The target was an endonuclease domain-containing protein from Francisella, possibly a single domain of it.

Target sequence: MTEVFNKQSTKDKRRKLRANQTVAERKLWSCIRKDALGVRVRRQYGVGEYIVDFYIPTLKLAIEIDGDSHFTTDARQYDLVREDYMSSIGIRTIRYKNDDVINNIDSVFADLLKIVESNLSY

Starting nanobody, numbered sequentially along the chain: QVQLQESGGGLVQAGGSLRLSCTYSGQIFSDMIFGWFRQAPGKERETVATIGVSSGRTQYADAVKGRFTISRDNAKDTVYLEMNSLKPEDTAVYYCASWGPGRRYGRSINWGQGTQVTVSS

Backbone model:
Amino acid sequence: MTEVFNKQSTKDKRRKLRANQTVAERKLWSCIRKDALGVRVRRQYGVGEYIVDFYIPTLKLAIEIDGDSHFTTDARQYDLVREDYMSSIGIRTIRYKNDDVINNIDSVFADLLKIVESNLSY
Amino acid sequence: QVQLQESGGGLVQAGGSLRLSCTYSGQIFSDMIFGWFRQAPGKERETVATIGVSSGRTQYADAVKGRFTISRDNAKDTVYLEMNSLKPEDTAVYYCASWGPGRRYGRSINWGQGTQVTVSS
Repeated sequence: MTEVFNKQSTKDKRRKLRANQTVAERKLWSCIRKDALGVRVRRQYGVGEYIVDFYIPTLKLAIEIDGDSHFTTDARQYDLVREDYMSSIGIRTIRYKNDDVINNIDSVFADLLKIVESNLSY
Repeated sequence: QVQLQESGGGLVQAGGSLRLSCTYSGQIFSDMIFGWFRQAPGKERETVATIGVSSGRTQYADAVKGRFTISRDNAKDTVYLEMNSLKPEDTAVYYCASWGPGRRYGRSINWGQGTQVTVSS
């Protein structure tokens, strides 16, 4: 009884965590969904041991939104371990500040479009 | 509120073995990524080994490959570091750390208090 109940509670908690979308995540997704950048974008995509905010499979490009705590030692170390892993498997990471996504979304989109176009050009 | 408790450190002769344990008291152990890190006096903290609990996939620093093994026990919410063929160069404070696979799990590494490993020549 207790083990089964605990496993069910864990599944519910995991579901809630994975469904918990920030305002910035929602705003960026609304702009880049449905191939608006000219490429397929996946969200909450599993890459190795990690889940990235947004991922462009054709470009092996992860897009991450930096939260408010990126200046703390723990947040910097967290970003380093993720980025080192991504780099080790050939995945490039680009990052936008939470405030820029919320308050300067048109600039973020224009920058993303430029990056996507430069990676498709040969 | 994540807590990590290391144990198993101590003094050991060169060539000896130790097993470090790290007990996790947070939620969703099975989703987490763990690492063992070490810091010798006057040196930067460095990665020793990492494990994804869900996949069991591991990574090791070159200096410890073939000598150290990281593992997990999902029933006990515990991660281990088995250290064999210990060298004086392995002398350091060893830290367990955990972090989530995605940013929705939080953007931080949770650190244990550290446990001293001393390898005498």

All structures were computed, and every binding outcome is a prediction from a modeled interface rather than a measurement.

## Candidate 1

For binding, W99L with R104Y was predicted to be strongly detrimental, leaving the starting design as the incumbent, the best so far. In CDR3, W99 had hydrogen-bonded to target Y50 and packed against Y78 and V81, while R104 had formed a salt bridge with target E25. Leucine and tyrosine could not reproduce that hydrogen bond and charge pairing, but no reliable pose emerged to show which mattered.

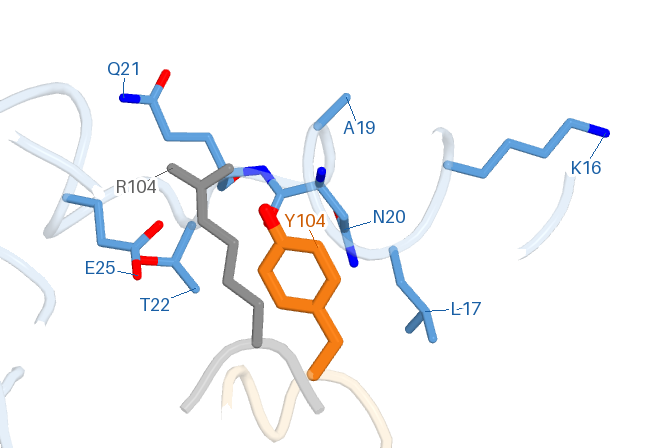
R104Y overlaid on the incumbent's pose near target Q21 and E25, with the old side chain gray, the new one orange and target residues blue. The close-ups each come from a single predicted structure, whose polar contacts are dashed; some don't hold up in repeat predictions, and the text doesn't count them.

## Candidate 2

D31L, G106A and S108Q left the nanobody a much weaker predicted binder. Leucine removed the CDR1 charge that had paired with target R14 and R18. The other mutations enlarged CDR3 residues that had only grazed target Y78. The complex could not be modeled confidently, so the cause stayed open.

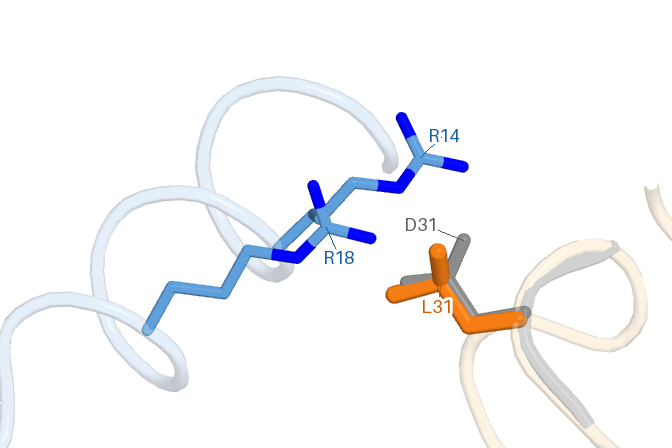
D31L overlaid on the incumbent's pose beside target R14 and R18.

## Candidate 3

The computed outcome of R103Y and R107W was a large loss, with no dependable pose. Binder R103 had lain against target D53 and hydrogen-bonded to the I65 backbone, while R107 had formed salt bridges with target D66 and D79. Uncharged aromatics probably suited this acidic patch poorly.

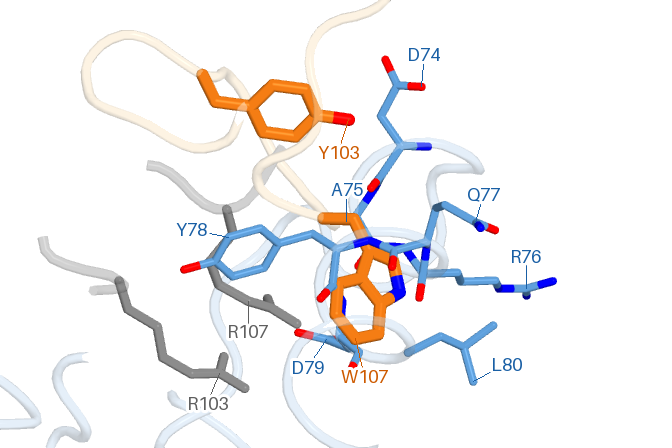
R107W and R103Y overlaid on the incumbent's pose near target Y78 and D79.

## Candidate 4

The binder with D31Y, I33F and P101H was expected to bind less avidly than the incumbent. Binder F33 kept isoleucine's contacts with target E49 and Y50 and added Y85. However, the pose shifted, Y31 lacked aspartate's salt bridges, and H101 lost proline's backbone-to-backbone hydrogen bond with target I51. Proline's rigidity may have helped hold that pairing.

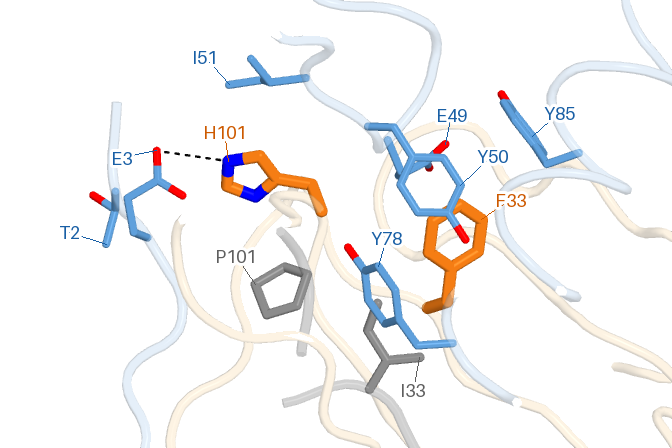
P101H and I33F with target E49, Y50, I51 and Y85.

## Candidate 5

I28V, G102N and I109V were flagged for a possible large drop in predicted affinity. In CDR1, V28 touched target T10 instead of K13, R14 and L17. In CDR3, the shorter V109 no longer reached target V81. Binder N102 gained packing on target I51, but neighboring P101 lost it. Thinner hydrophobic contact may have contributed.

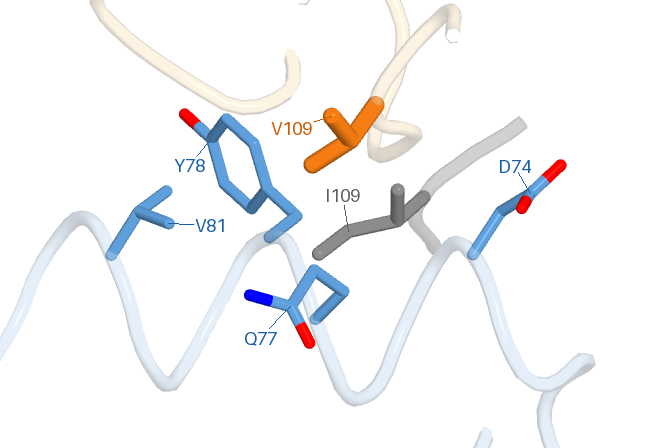
I109V beside target D74, Q77, Y78 and V81.

## Candidate 6

R103G, Y105L and R107K were modeled as severely detrimental to binding and gave no trustworthy pose. Glycine removed one CDR3 arginine, and leucine could not repeat Y105's hydrogen bond to target R18. Lysine kept the charge facing target D66 and D79, although it offers fewer hydrogen-bond donors than arginine.

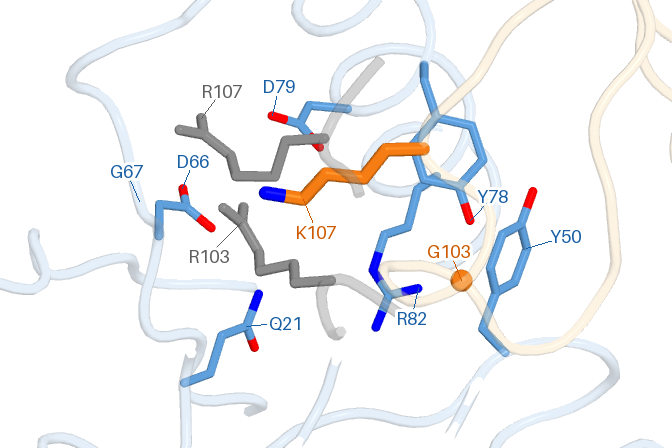
R107K and R103G overlaid on the incumbent's pose near target D66, D79 and R82.

## Candidate 7

W99L, G100P and R104Y made for a weaker predicted binder. In a shifted pose, L99 retained target Y78 and V81 but lost Y50, and Y104 found no stable partner. Binder P100 gained a backbone hydrogen bond to target Y78. The loss was smaller than in candidate 1, which differed only in lacking G100P, so proline may have partly compensated by stiffening the loop.

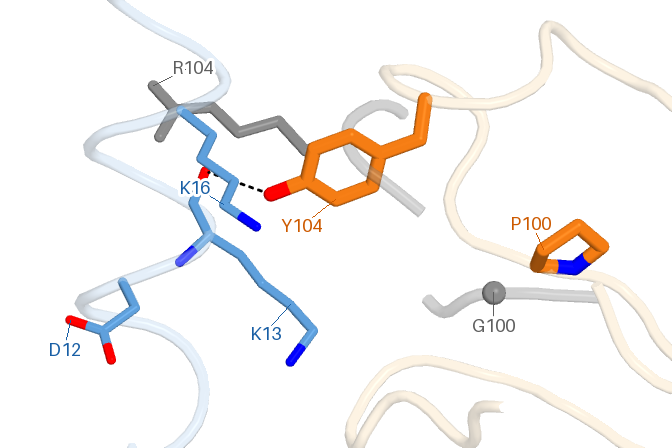
R104Y and G100P, with the old binder overlaid on the new pose and target D12, K13 and K16 shown.

## Candidate 8

For engagement of the target, Q59Y, R107K and I109Y brought a large predicted loss. Tyrosines replaced CDR2's Q59, which had rested on target Y85, and I109, which had fitted against target Q77, Y78 and V81. Crowding at that helix or weaker pairing by lysine was plausible, but no credible pose was available to distinguish them.

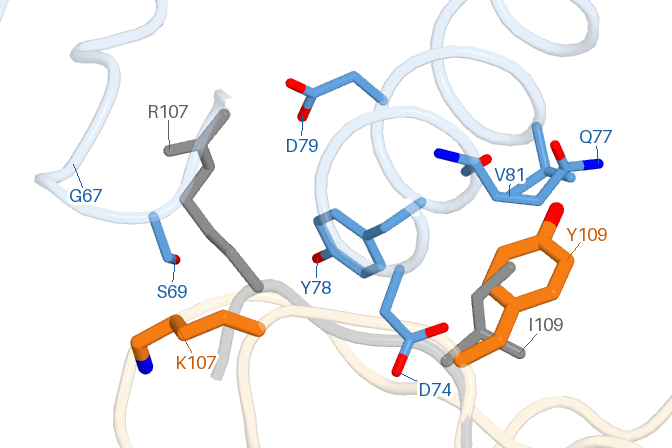
R107K and I109Y overlaid on the incumbent's pose near target Q77, Y78, D79 and V81.

## Candidate 9

With I28W, S55R and R107H, the binder was predicted to hold the target less tightly than the incumbent. Neither W28 nor R55 made a lasting contact, giving up CDR1 packing and serine's hydrogen bond to target E49. Histidine, shorter than arginine and mostly neutral, only brushed target D66 and formed neither salt bridge.

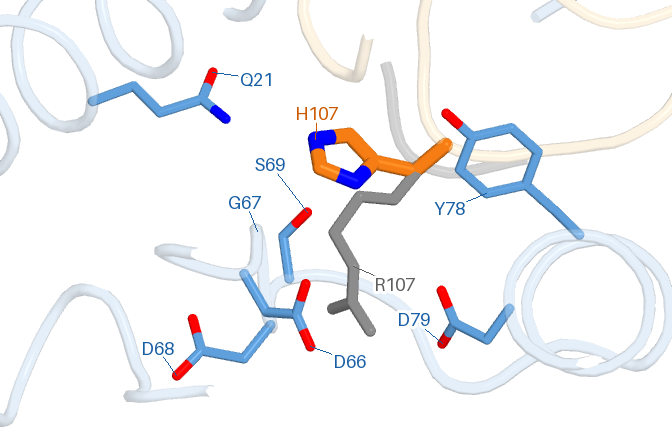
R107H near target D66, Y78 and D79.

## Candidate 10

D31G and I109F drew a flag for reduced predicted affinity. Glycine gave up the salt bridges to target R14 and R18. Binder F109 kept target Q77 and Y78 but traded V81 for D74, while W99 lost its packing on target Y50. The larger ring may have changed how CDR3 sat on the helix.

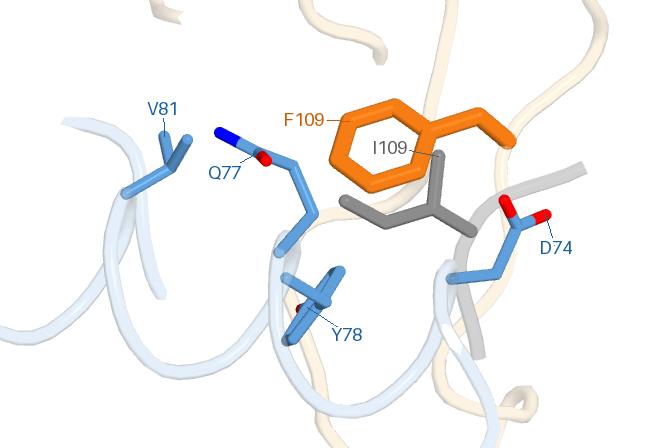
I109F against target D74, Q77, Y78 and V81.

## Candidate 11

S55G, R103Y and R107K were predicted to be highly detrimental, and the binder could not be placed with confidence. Glycine removed the hydroxyl that had bonded to target E49. As in candidates 3 and 6, both arginines facing the acidic patch were replaced, suggesting a shared cause.

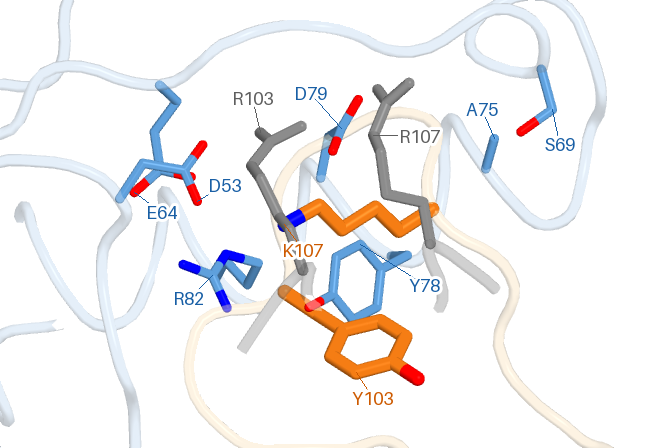
R107K and R103Y overlaid on the incumbent's pose near target D53, E64 and D79.

## Candidate 12

S55T, G102R and R104S left the nanobody a stronger predicted binder, and all three were carried into a new incumbent. Threonine kept the hydrogen bond to target E49 and added packing. Where glycine had made only glancing contact, R102 packed on target I51 and hydrogen-bonded to Q44.

Binder S104 gave up the salt bridge to target E25, and CDR1 lost contacts with target R14, so neither was indispensable. The small serine may have made room for R102, though no mutation was tested alone.

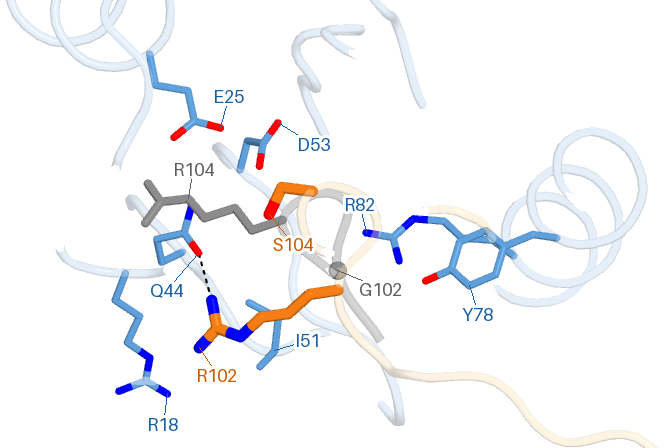
R104S and G102R near target E25, Q44, I51 and D53.

## Candidate 13

The modeled outcome of Q59F and Y105F was an improvement, and both joined the incumbent. Binder F59 exchanged a hydrogen bond to target S88 for broader packing across D84, Y85 and S88. Binder F105 settled against target R18, which tyrosine had by then only skimmed. Elsewhere, binder T50 gained a hydrogen bond to target E49, and S104 one to target D53. Either ring could have helped by covering more surface.

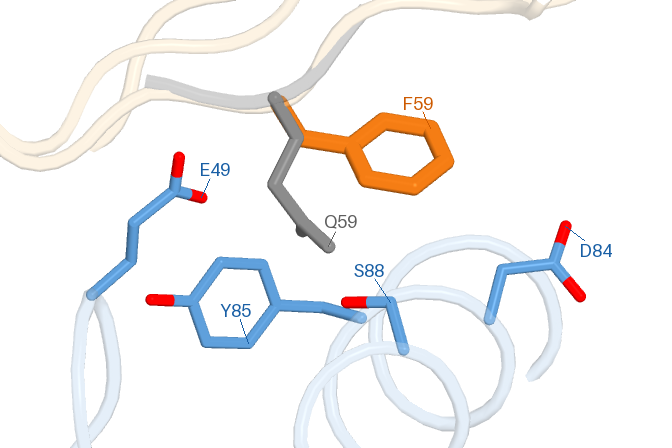
Q59F near target D84, Y85 and S88, with the old binder overlaid on the new pose.

## Candidate 14

The binder carrying I33L and F105Y was expected to bind less avidly than the incumbent. Leucine touched target E49 and Y50 just as isoleucine had, whereas the restored tyrosine scarcely reached target R18. Binder T50 also lost its bond to target E49, though T55 gained one. This fitted a preference for phenylalanine at 105, without excluding a cost from leucine.

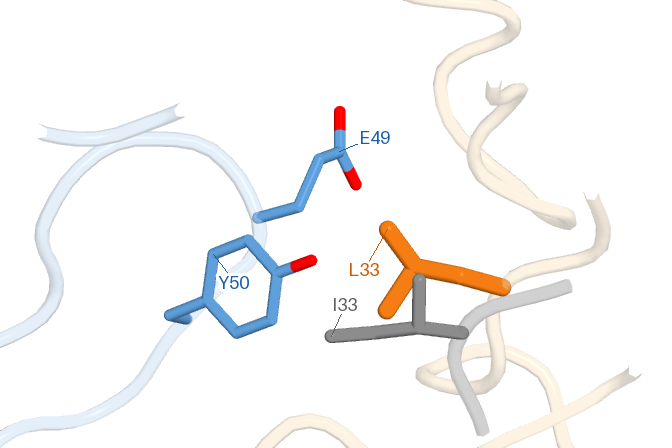
I33L beside target E49 and Y50.

## Candidate 15

T58R, R103W and I109R were flagged for a possible steep loss of predicted affinity, without a reliable pose. In this incumbent, R103 formed salt bridges with target D66 and D79, which tryptophan could not supply. Arginines also put charge at peripheral binder position 58 and at 109, where isoleucine had packed on target D74, Q77 and Y78.

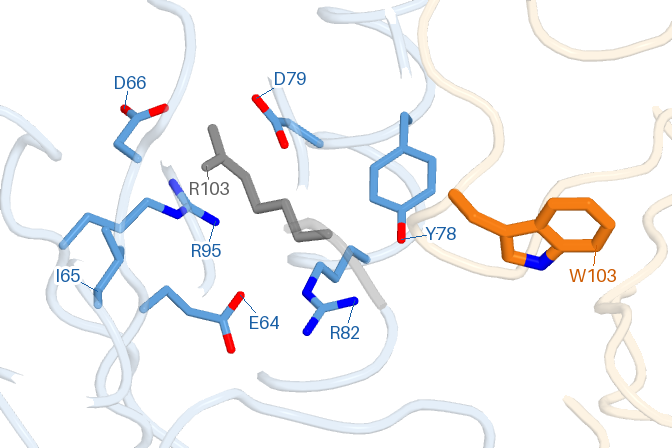
R103W overlaid on the incumbent's pose near target D66, D79, R82 and R95.

## Candidate 16

For binding, R57Y, R103E and I109R were computed to be strongly detrimental. The pose shifted, and binder Y57 left target G48 for D84, Y85 and S88, while F59 lost its packing on Y85. Binder R109 retained only target D74. Glutamate at 103 lost both salt bridges, probably repelled by the aspartates that arginine had engaged.

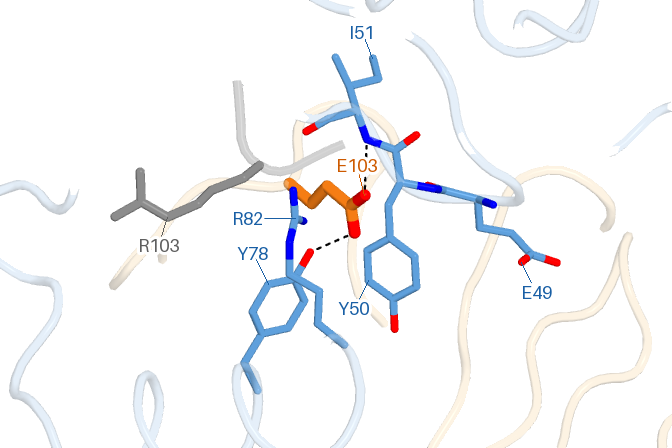
R103E near target Y78 and R82, with the old binder overlaid on the new pose.

## Final design

Candidate 13 was the overall best, carrying S55T, Q59F, G102R, R104S and Y105F. It had a confidently modeled interface and far better predicted binding than the start.

Final sequence: QVQLQESGGGLVQAGGSLRLSCTYSGQIFSDMIFGWFRQAPGKERETVATIGVSTGRTFYADAVKGRFTISRDNAKDTVYLEMNSLKPEDTAVYYCASWGPRRSFGRSINWGQGTQVTVSS

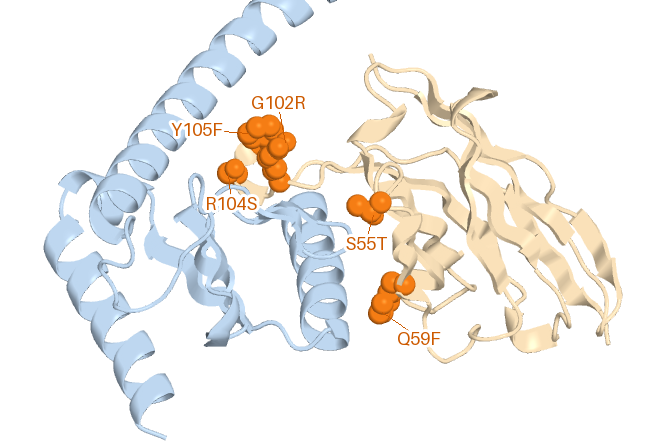
The final complex, with the target pale blue, the binder pale orange and the mutated side chains as orange spheres.

## What the predictions favored

The predictions favored an interface led by CDR3, with arginines at binder 103 and 107 facing target D66 and D79. Every candidate replacing either fared worse, even with lysine at 107, although other mutations always came along.

Around target Y50, I51 and the helix bearing Y78 and V81, the models preferred binder I33, W99, P101 and I109: hydrophobic side chains of matching shape, with the backbone pairing to target I51 intact. Framework F37 and W111 added packing on that helix.

The gains came with a long arginine at binder 102 reaching target Q44, small hydroxyl residues at 55 and 104, and phenylalanines at 59 and 105 against target Y85 and R18. CDR1's contacts with target R14 appeared expendable. The combinations to avoid were those that stripped or reversed the charge facing the acidic patch, shrank W99, or resized or charged I109.